Scientist: The target is a DUF3168 domain-containing protein from Stakelama marina: MSASVGQAGAPELRFPVDWETLTPLPYRDPPKITSQMTDFVGREILTGGCSRPTKVNGHRELRVDVAVLLSADAEIRATVPHAVHCPTVEQFTAGLVTTFARNNLKADPGAAAGWYRATVVYVWDN

The starting minibinder is: MLSSMSIDGLMRFFLRIFQHIRKYLEKLEKKGNDKEAEKFFVRLNRLQIDFFDFLPDMIEEEEKKEQ

This is the structural model for those sequences.
Amino acid sequence: MSASVGQAGAPELRFPVDWETLTPLPYRDPPKITSQMTDFVGREILTGGCSRPTKVNGHRELRVDVAVLLSADAEIRATVPHAVHCPTVEQFTAGLVTTFARNNLKADPGAAAGWYRATVVYVWDN
Amino acid sequence: MLSSMSIDGLMRFFLRIFQHIRKYLEKLEKKGNDKEAEKFFVRLNRLQIDFFDFLPDMIEEEEKKEQ
Repeated sequence: MSASVGQAGAPELRFPVDWETLTPLPYRDPPKITSQMTDFVGREILTGGCSRPTKVNGHRELRVDVAVLLSADAEIRATVPHAVHCPTVEQFTAGLVTTFARNNLKADPGAAAGWYRATVVYVWDN
Repeated sequence: MLSSMSIDGLMRFFLRIFQHIRKYLEKLEKKGNDKEAEKFFVRLNRLQIDFFDFLPDMIEEEEKKEQ
């Protein structure tokens, strides 16, 4: 019997870089991004020299992916934001995901432990 | 000093603290100190939740001053 030697460290802070294979975080109720959240991020982008939001047909958008490590009992063990070259926006988004997921994940018996992907999209009207 | 900070400044200050804690946790993980790292992750999650629960009250109070 061949054992795959996984990383022994918990919570496995080194995140695999293959974002496309991550299962989306299974929210029970999809979170809503408030104007206060969006306004803060917008101000951080302008003052922090961060990556500019993508212009999409009269709107601007910034997509921030957050990798979320769940234990078998659906508790969040770690969050790792995908870099957008704006550390405060990255950490802010990771914090939001933790709040959004609190008591808000679909309860499956034996839900798989592992890494999931949460995506937050900030939108500005122009 | 604190009285001169904007809400954005205060947010940035705490978010940088969270970033530093995460870097410390990465160092603990590299040393194989898994139980200690887990304790700090639990505390970090609690701190982030408490901070984000507190945030709406701070914004609401600032908006009243701007009337």

Colleague: All structures and binding changes here are computed predictions, not measurements.

Scientist: Binder F41 and F52, in helix 2, have no reliably placed contacts. What should we expect from F41N/F52D?

Colleague: Probably diminished binding. No credible docking emerges, and losing two aromatic side chains may remove useful hydrophobic surface.

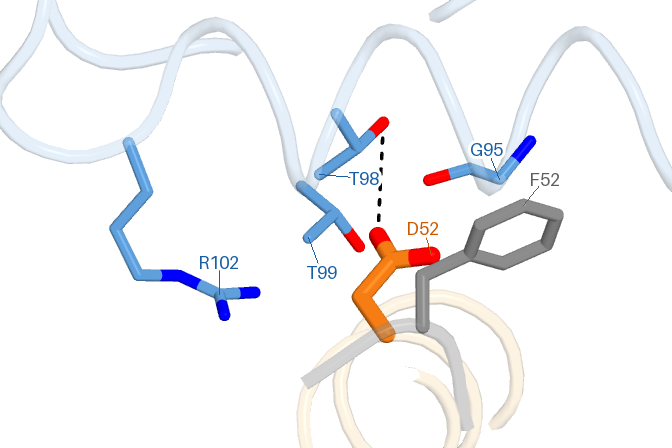
F52D near target G95, T98, T99 and R102, with the old binder overlaid on the new pose (old side chain gray, new orange, target blue). Each close-up shows one of several predicted models, with close polar atoms joined by dashes; the text follows the consensus of the predictions, so the two can differ.

Scientist: True or false: L15Y/R22F, at two helix 1 positions without established partners, would outperform the start.

Colleague: False, it is predicted to underperform. Its placement stays uncertain, so contacts cannot say why.

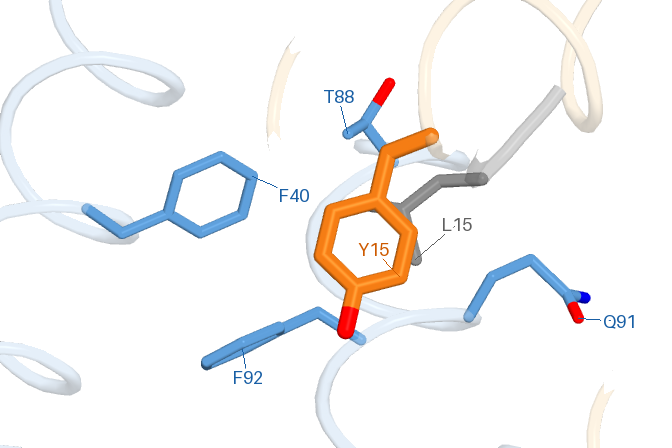
L15Y with target F40, T88, Q91 and F92.

Scientist: Is G9E, also in helix 1 with no known partner, a gain or a loss?

Colleague: Seemingly neither. The glutamate finds no lasting target contact.

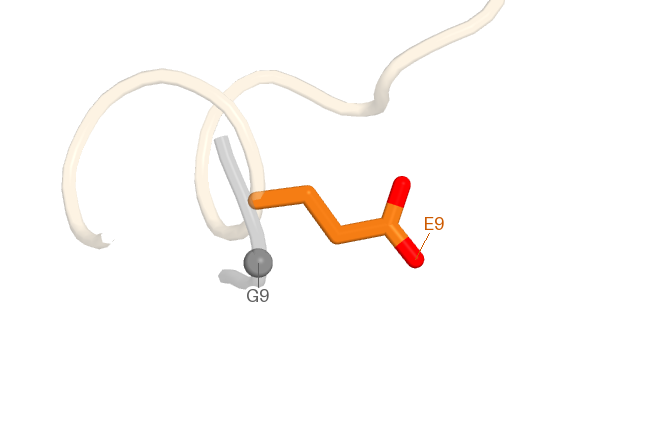
G9E, with no target residue close enough to draw.

Scientist: Rate A37G/I49V for affinity, at two helix 2 positions with unresolved contacts.

Colleague: Null, most likely. Each side chain loses a carbon, and the docking remains unsettled.

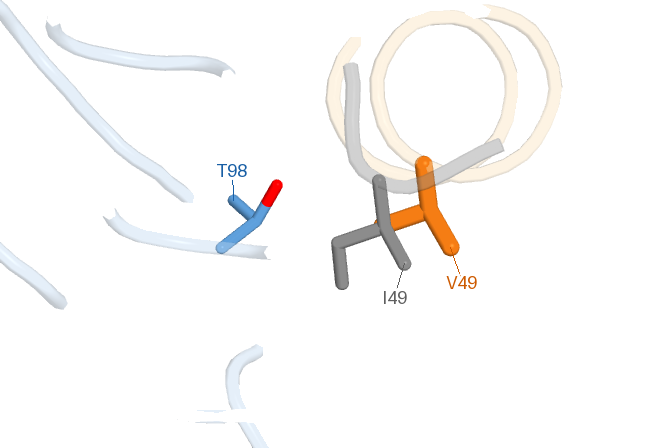
I49V near target T98, with the old binder overlaid on the new pose.

Scientist: Is the binder improved by E38R, reversing a helix 2 charge with no defined partner?

Colleague: It appears not; predicted binding stays about level, still without a dependable pose.

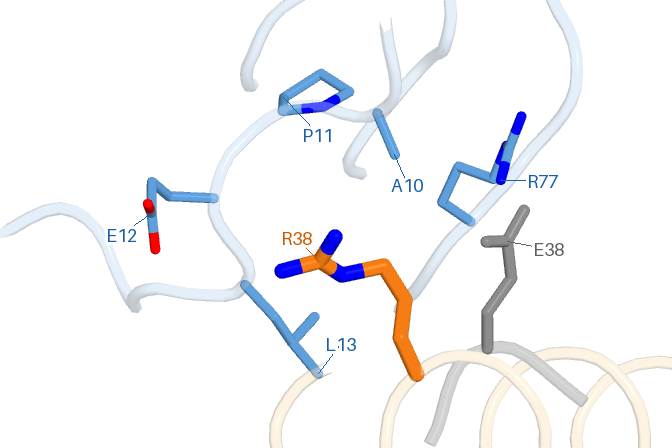
E38R with target E12, L13 and R77.

Scientist: Binder D8, in helix 1, is as unplaced as F52. Which way does D8V/F52T push binding?

Colleague: Downward, by prediction, with no clear docking. Both variants removing F52 have lost ground, though neither isolates it.

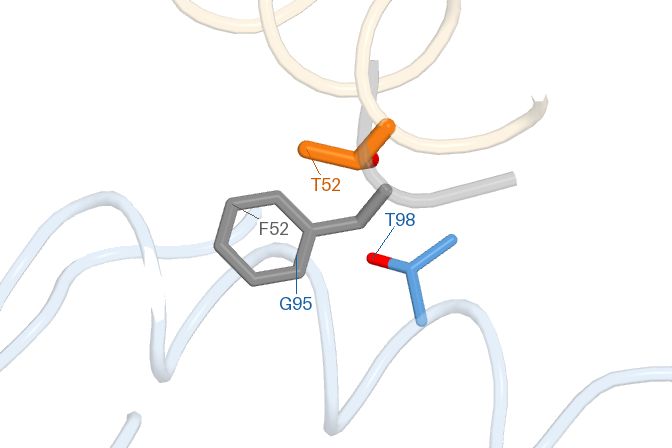
F52T near target G95 and T98, with the old binder overlaid on the new pose.

Scientist: And the expected outcome of D8V/M11Q, both at helix 1 positions lacking assigned contacts?

Colleague: Probably weaker binding. Making binder M11 polar could cost hydrophobic packing, but the pose is too uncertain to tell.

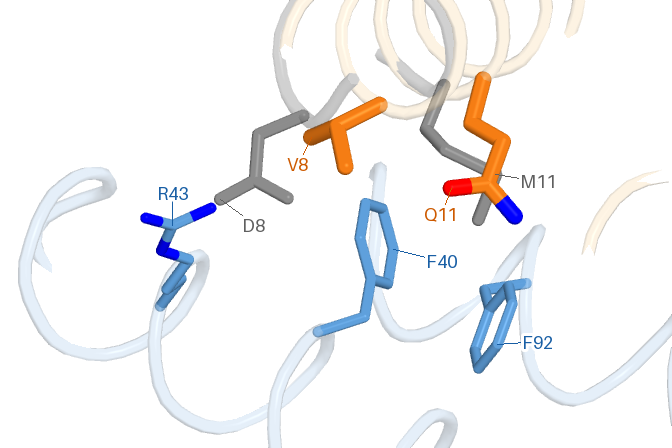
M11Q and D8V with target F40, R43 and F92.

Scientist: M5D/I49E replaces an unplaced hydrophobic residue in each helix with an acid. True or false: it beats the start.

Colleague: True, by a large predicted margin, and it becomes the working design. A definite pose appears, with binder E49 resting against target T98 and forming a salt bridge to target R102. Binder D5 has no stable partner. That salt bridge plausibly anchors helix 2, although the mutations come together.

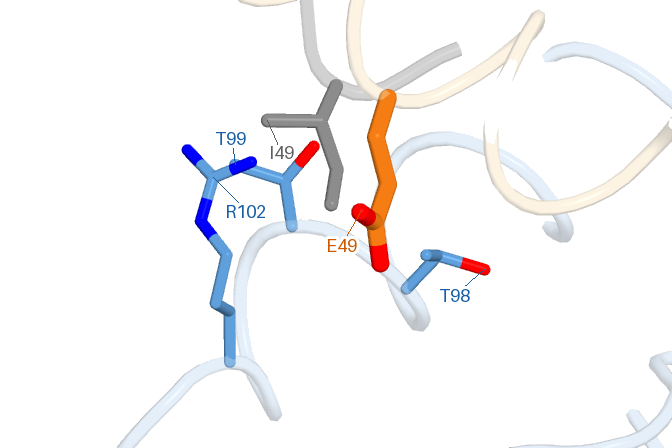
I49E with target T98, T99 and R102.

Scientist: Binder R12, in helix 1, forms a salt bridge with target E44. Is R12K a gain or a loss?

Colleague: Seemingly a loss. Lysine keeps the bridge and lies against target F40 and E44, but binder Q48 loses its hydrogen bond to target Q91. Arginine's broader charged group may hold the binder in a better position.

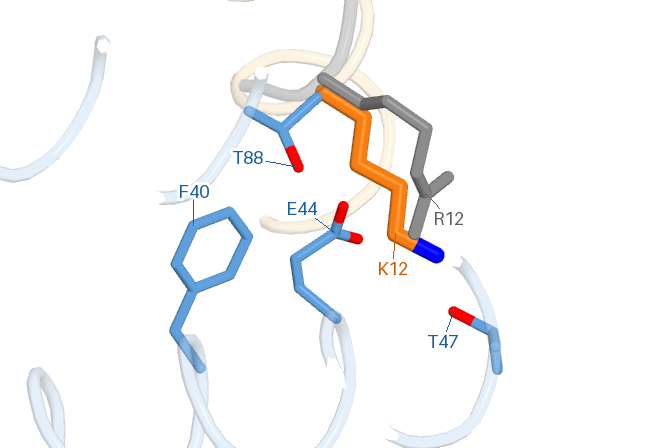
R12K with target F40, E44, T47 and T88.

Scientist: Binder D8 touches target F40 and pairs with target R43, binder E26 grazes target V80, and binder E38 pairs with target R77. Rate D8Y/E26Y/E38R.

Colleague: Strongly negative, most likely, and the defined pose disappears. The acids of two salt bridges go at once, and arginine facing target R77 may be repelled, but no single mutation can be blamed.

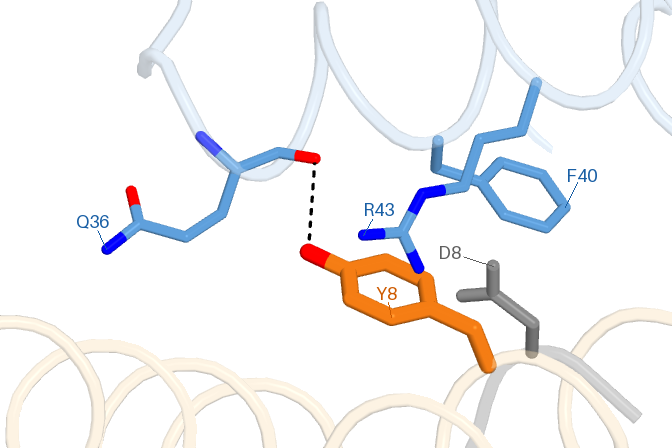
D8Y with target Q36, F40 and R43.

Scientist: Binder L15 nestles against target F40, T88, Q91 and F92. Binder R22 touches target P81 and hydrogen-bonds to target Q91, while binder loop residue E62 meets target Q36. Does L15V/R22L/E62Q help?

Colleague: It appears not; predicted binding falls sharply and the docking becomes unreliable. Valine may underfill its patch, and leucine cannot make arginine's hydrogen bond, so either could contribute.

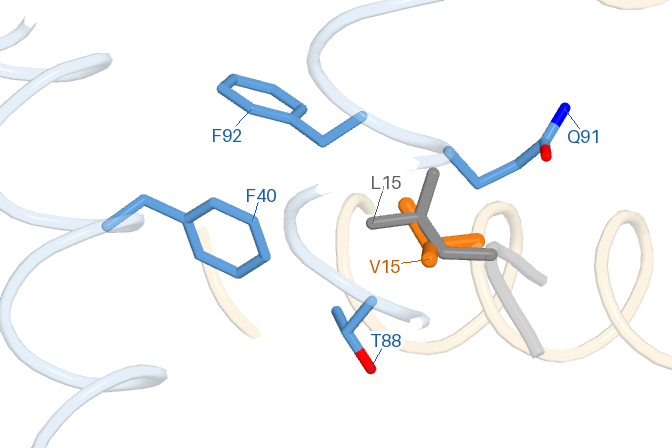
L15V with target F40, T88, Q91 and F92.

Scientist: Binder D8 still meets target F40 and R43, and binder Q19, along the same helix, touches target P87 and Q91. Where does D8Y/Q19Y push binding?

Colleague: Upward, in the prediction, making this the working design. Binder Y8 lies against target F40 and R43, and binder Y19 against target P87 and Q91. Binder D5 takes over the salt bridge to target R43, and binder R22 gains one to target E90, though binder N45 loses a hydrogen bond to the backbone of target I76. The rings probably cover more surface while the charge pairing survives. D8Y alone therefore seems unlikely to explain the earlier collapse.

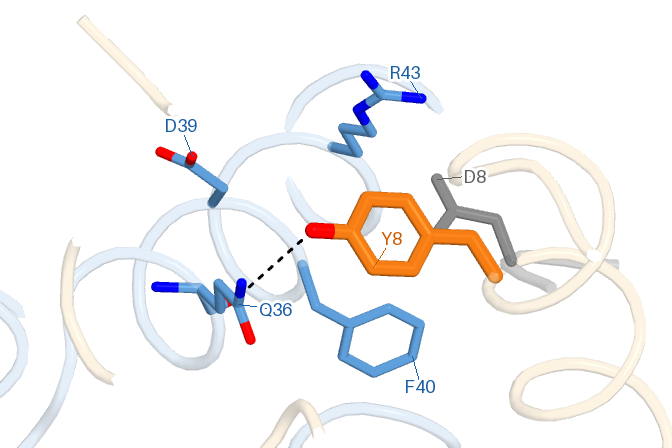
D8Y with target Q36, D39, F40 and R43.

Scientist: What is expected of L15F, given that leucine's contacts with target F40, T88, Q91 and F92?

Colleague: Probably improved binding, and it is carried forward. The ring keeps only target Q91 and F92, but binder Y8 gains a hydrogen bond to target E44 and binder N45 reaches target T98. The bridge from binder R22 to target E90 goes. Aromatic packing against target F92 may seat the helices better despite fewer partners.

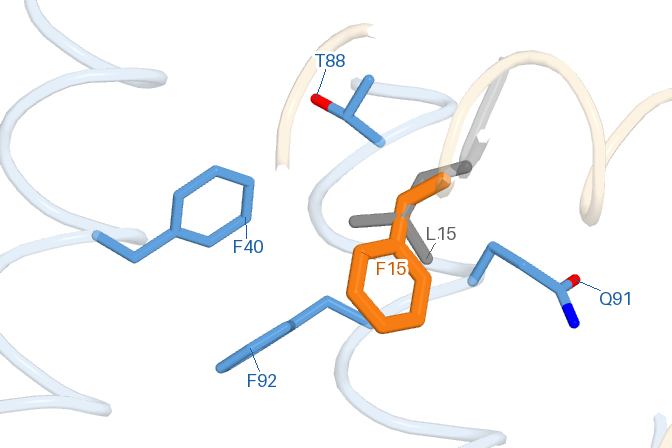
L15F with target F40, T88, Q91 and F92.

Scientist: Binder E29, in helix 1, touches target L13. In helix 2, D34 has no regular partner and V42 brushes target I76 and R77. True or false: E29V/D34S/V42I outperforms the working design.

Colleague: True, as modelled, so all three are kept. Binder V29 sits against target L13, binder S34 just reaches it, and binder I42 brushes the same pair as before. Valine may suit that leucine better than a charged group does, but the contacts change too little to assign credit.

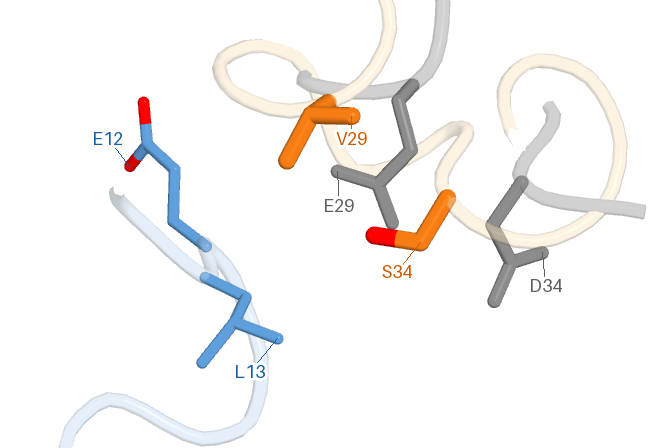
E29V and D34S with target E12 and L13.

Scientist: Binder F15 meets target Q91 and F92, binder E38 pairs with target R77, and binder F52 covers target F92, G95 and L96. Gain or loss for F15I/E38L/F52L?

Colleague: Seemingly a loss. Binder I15 adds target F40 and T88, and binder L52 keeps the same neighbours. Binder L38 touches target R77 without a salt bridge, and binder M58 lets go of target T34, Q36 and M37. The missing charge pair or the smaller side chains could be responsible.

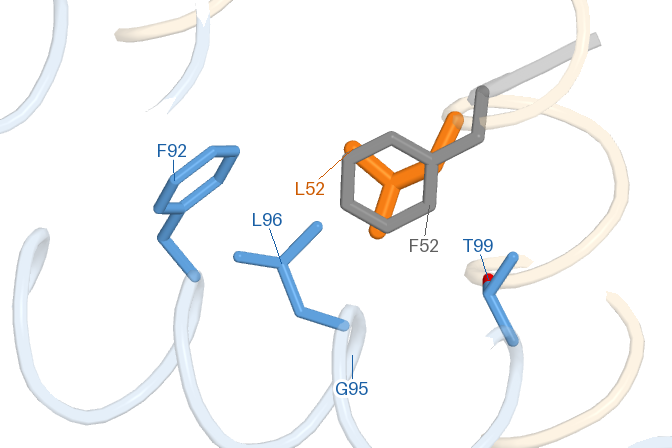
F52L with target F92, G95, L96 and T99.

Scientist: Rate E38R/L44A, with binder E38 paired to target R77 and binder L44, in helix 2, skimming target Q91.

Colleague: Strongly negative, most likely. Binder R38 puts a positive charge beside target R77, and binder A44 makes no lasting contact. The pose shifts, separating binder N45 from target T98 and binder M58 from target T34 and M37. Repulsion is a plausible cause, perhaps compounded by lost leucine packing.

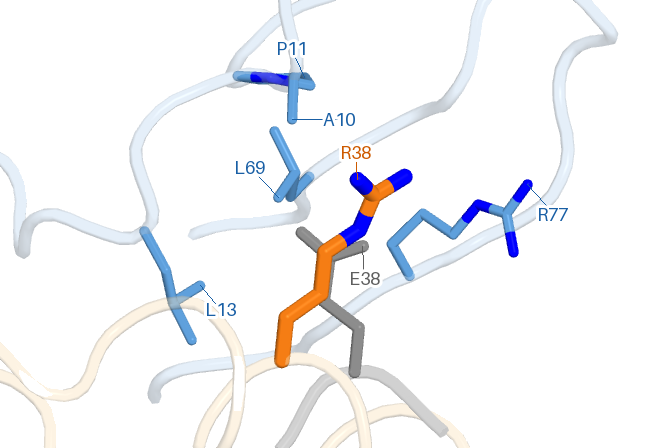
E38R with target L13, L69 and R77.

Scientist: Binder N33, in the loop between the helices, has no consistent target contact. Does N33G improve things?

Colleague: It appears not; predicted binding is far worse. Glycine makes no steady contact either, yet binder E38 loses its bridge to target R77, and binder N45 and Q48 leave target T98 and G95. Helix 1 gains contacts around target T88. A more flexible turn may let helix 2 slip.

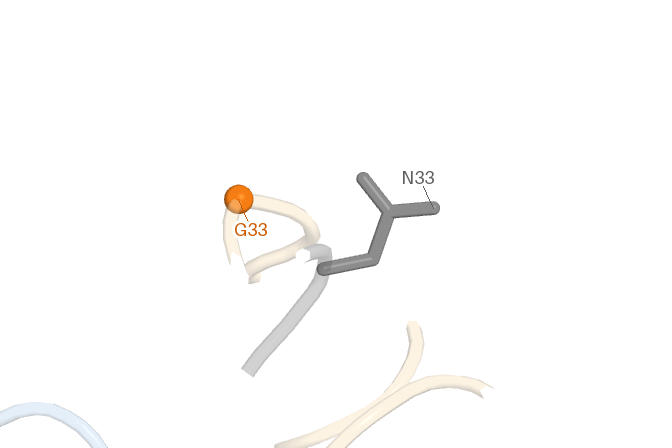
N33G, with the old binder overlaid on the new pose and no target residue close enough to draw.

Scientist: Binder F13, in helix 1, has no firm target partner, and binder E38 retains target R77. Which direction for F13I/E38R?

Colleague: Downward, by prediction. Binder I13 stays off the interface, while binder R38 again brings like charges together at target R77. Repulsion fits both this and the earlier losses; E38R alone presumably tied because the start had no settled pose to disrupt.

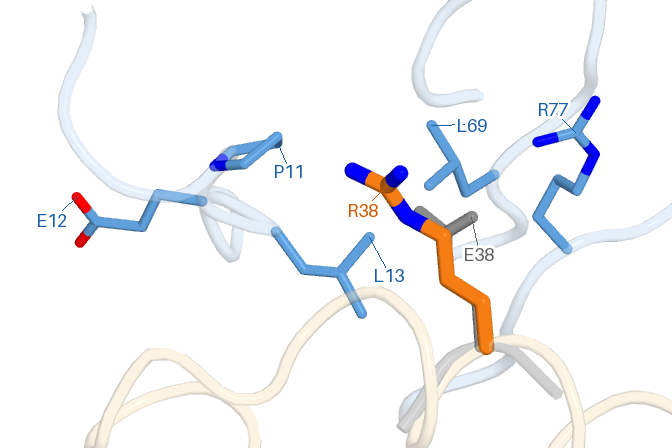
E38R with target E12, L13 and R77.

Scientist: Which design is best overall?

Colleague: The one carrying M5D/D8Y/L15F/Q19Y/E29V/D34S/V42I/I49E, predicted to bind far better than the start, with a confidently modelled interface: MLSSDSIYGLMRFFFRIFYHIRKYLEKLVKKGNSKEAEKFFIRLNRLQEDFFDFLPDMIEEEEKKEQ

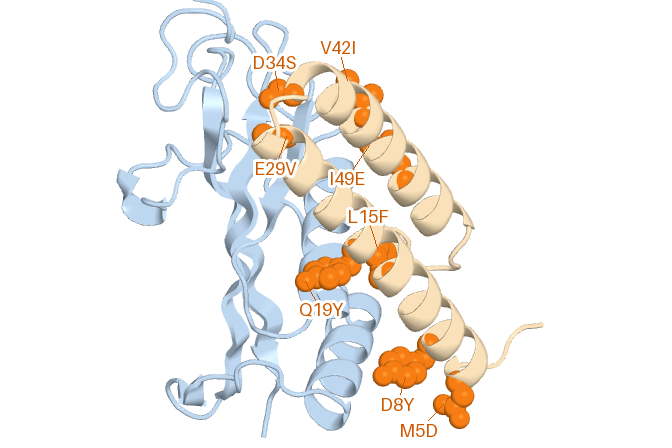
The final complex, with the target pale blue, the binder pale orange and side chains differing from the start as orange spheres.

Scientist: What does this target want from a binder?

Colleague: The predictions favor a hydrophobic, aromatic centre ringed by complementary charges. Binder Y8, M11, F15 and F52 cover the patch around target F40 and F92, with binder Y19 over target P87 and binder V29 against target L13. Acids at binder positions 5, 38 and 49 meet target R43, R77 and R102 respectively, and arginine is preferred over lysine at binder position 12, facing target E44. Binder R22 and Q48 hydrogen-bond to target Q91, while binder M58 and E61 hold the stretch from target T34 to M37.

The predictions argue against a positive charge facing target R77, glycine at binder position 33, and smaller side chains at binder positions 15 and 52, though the evidence against those smaller side chains comes only from combined mutations.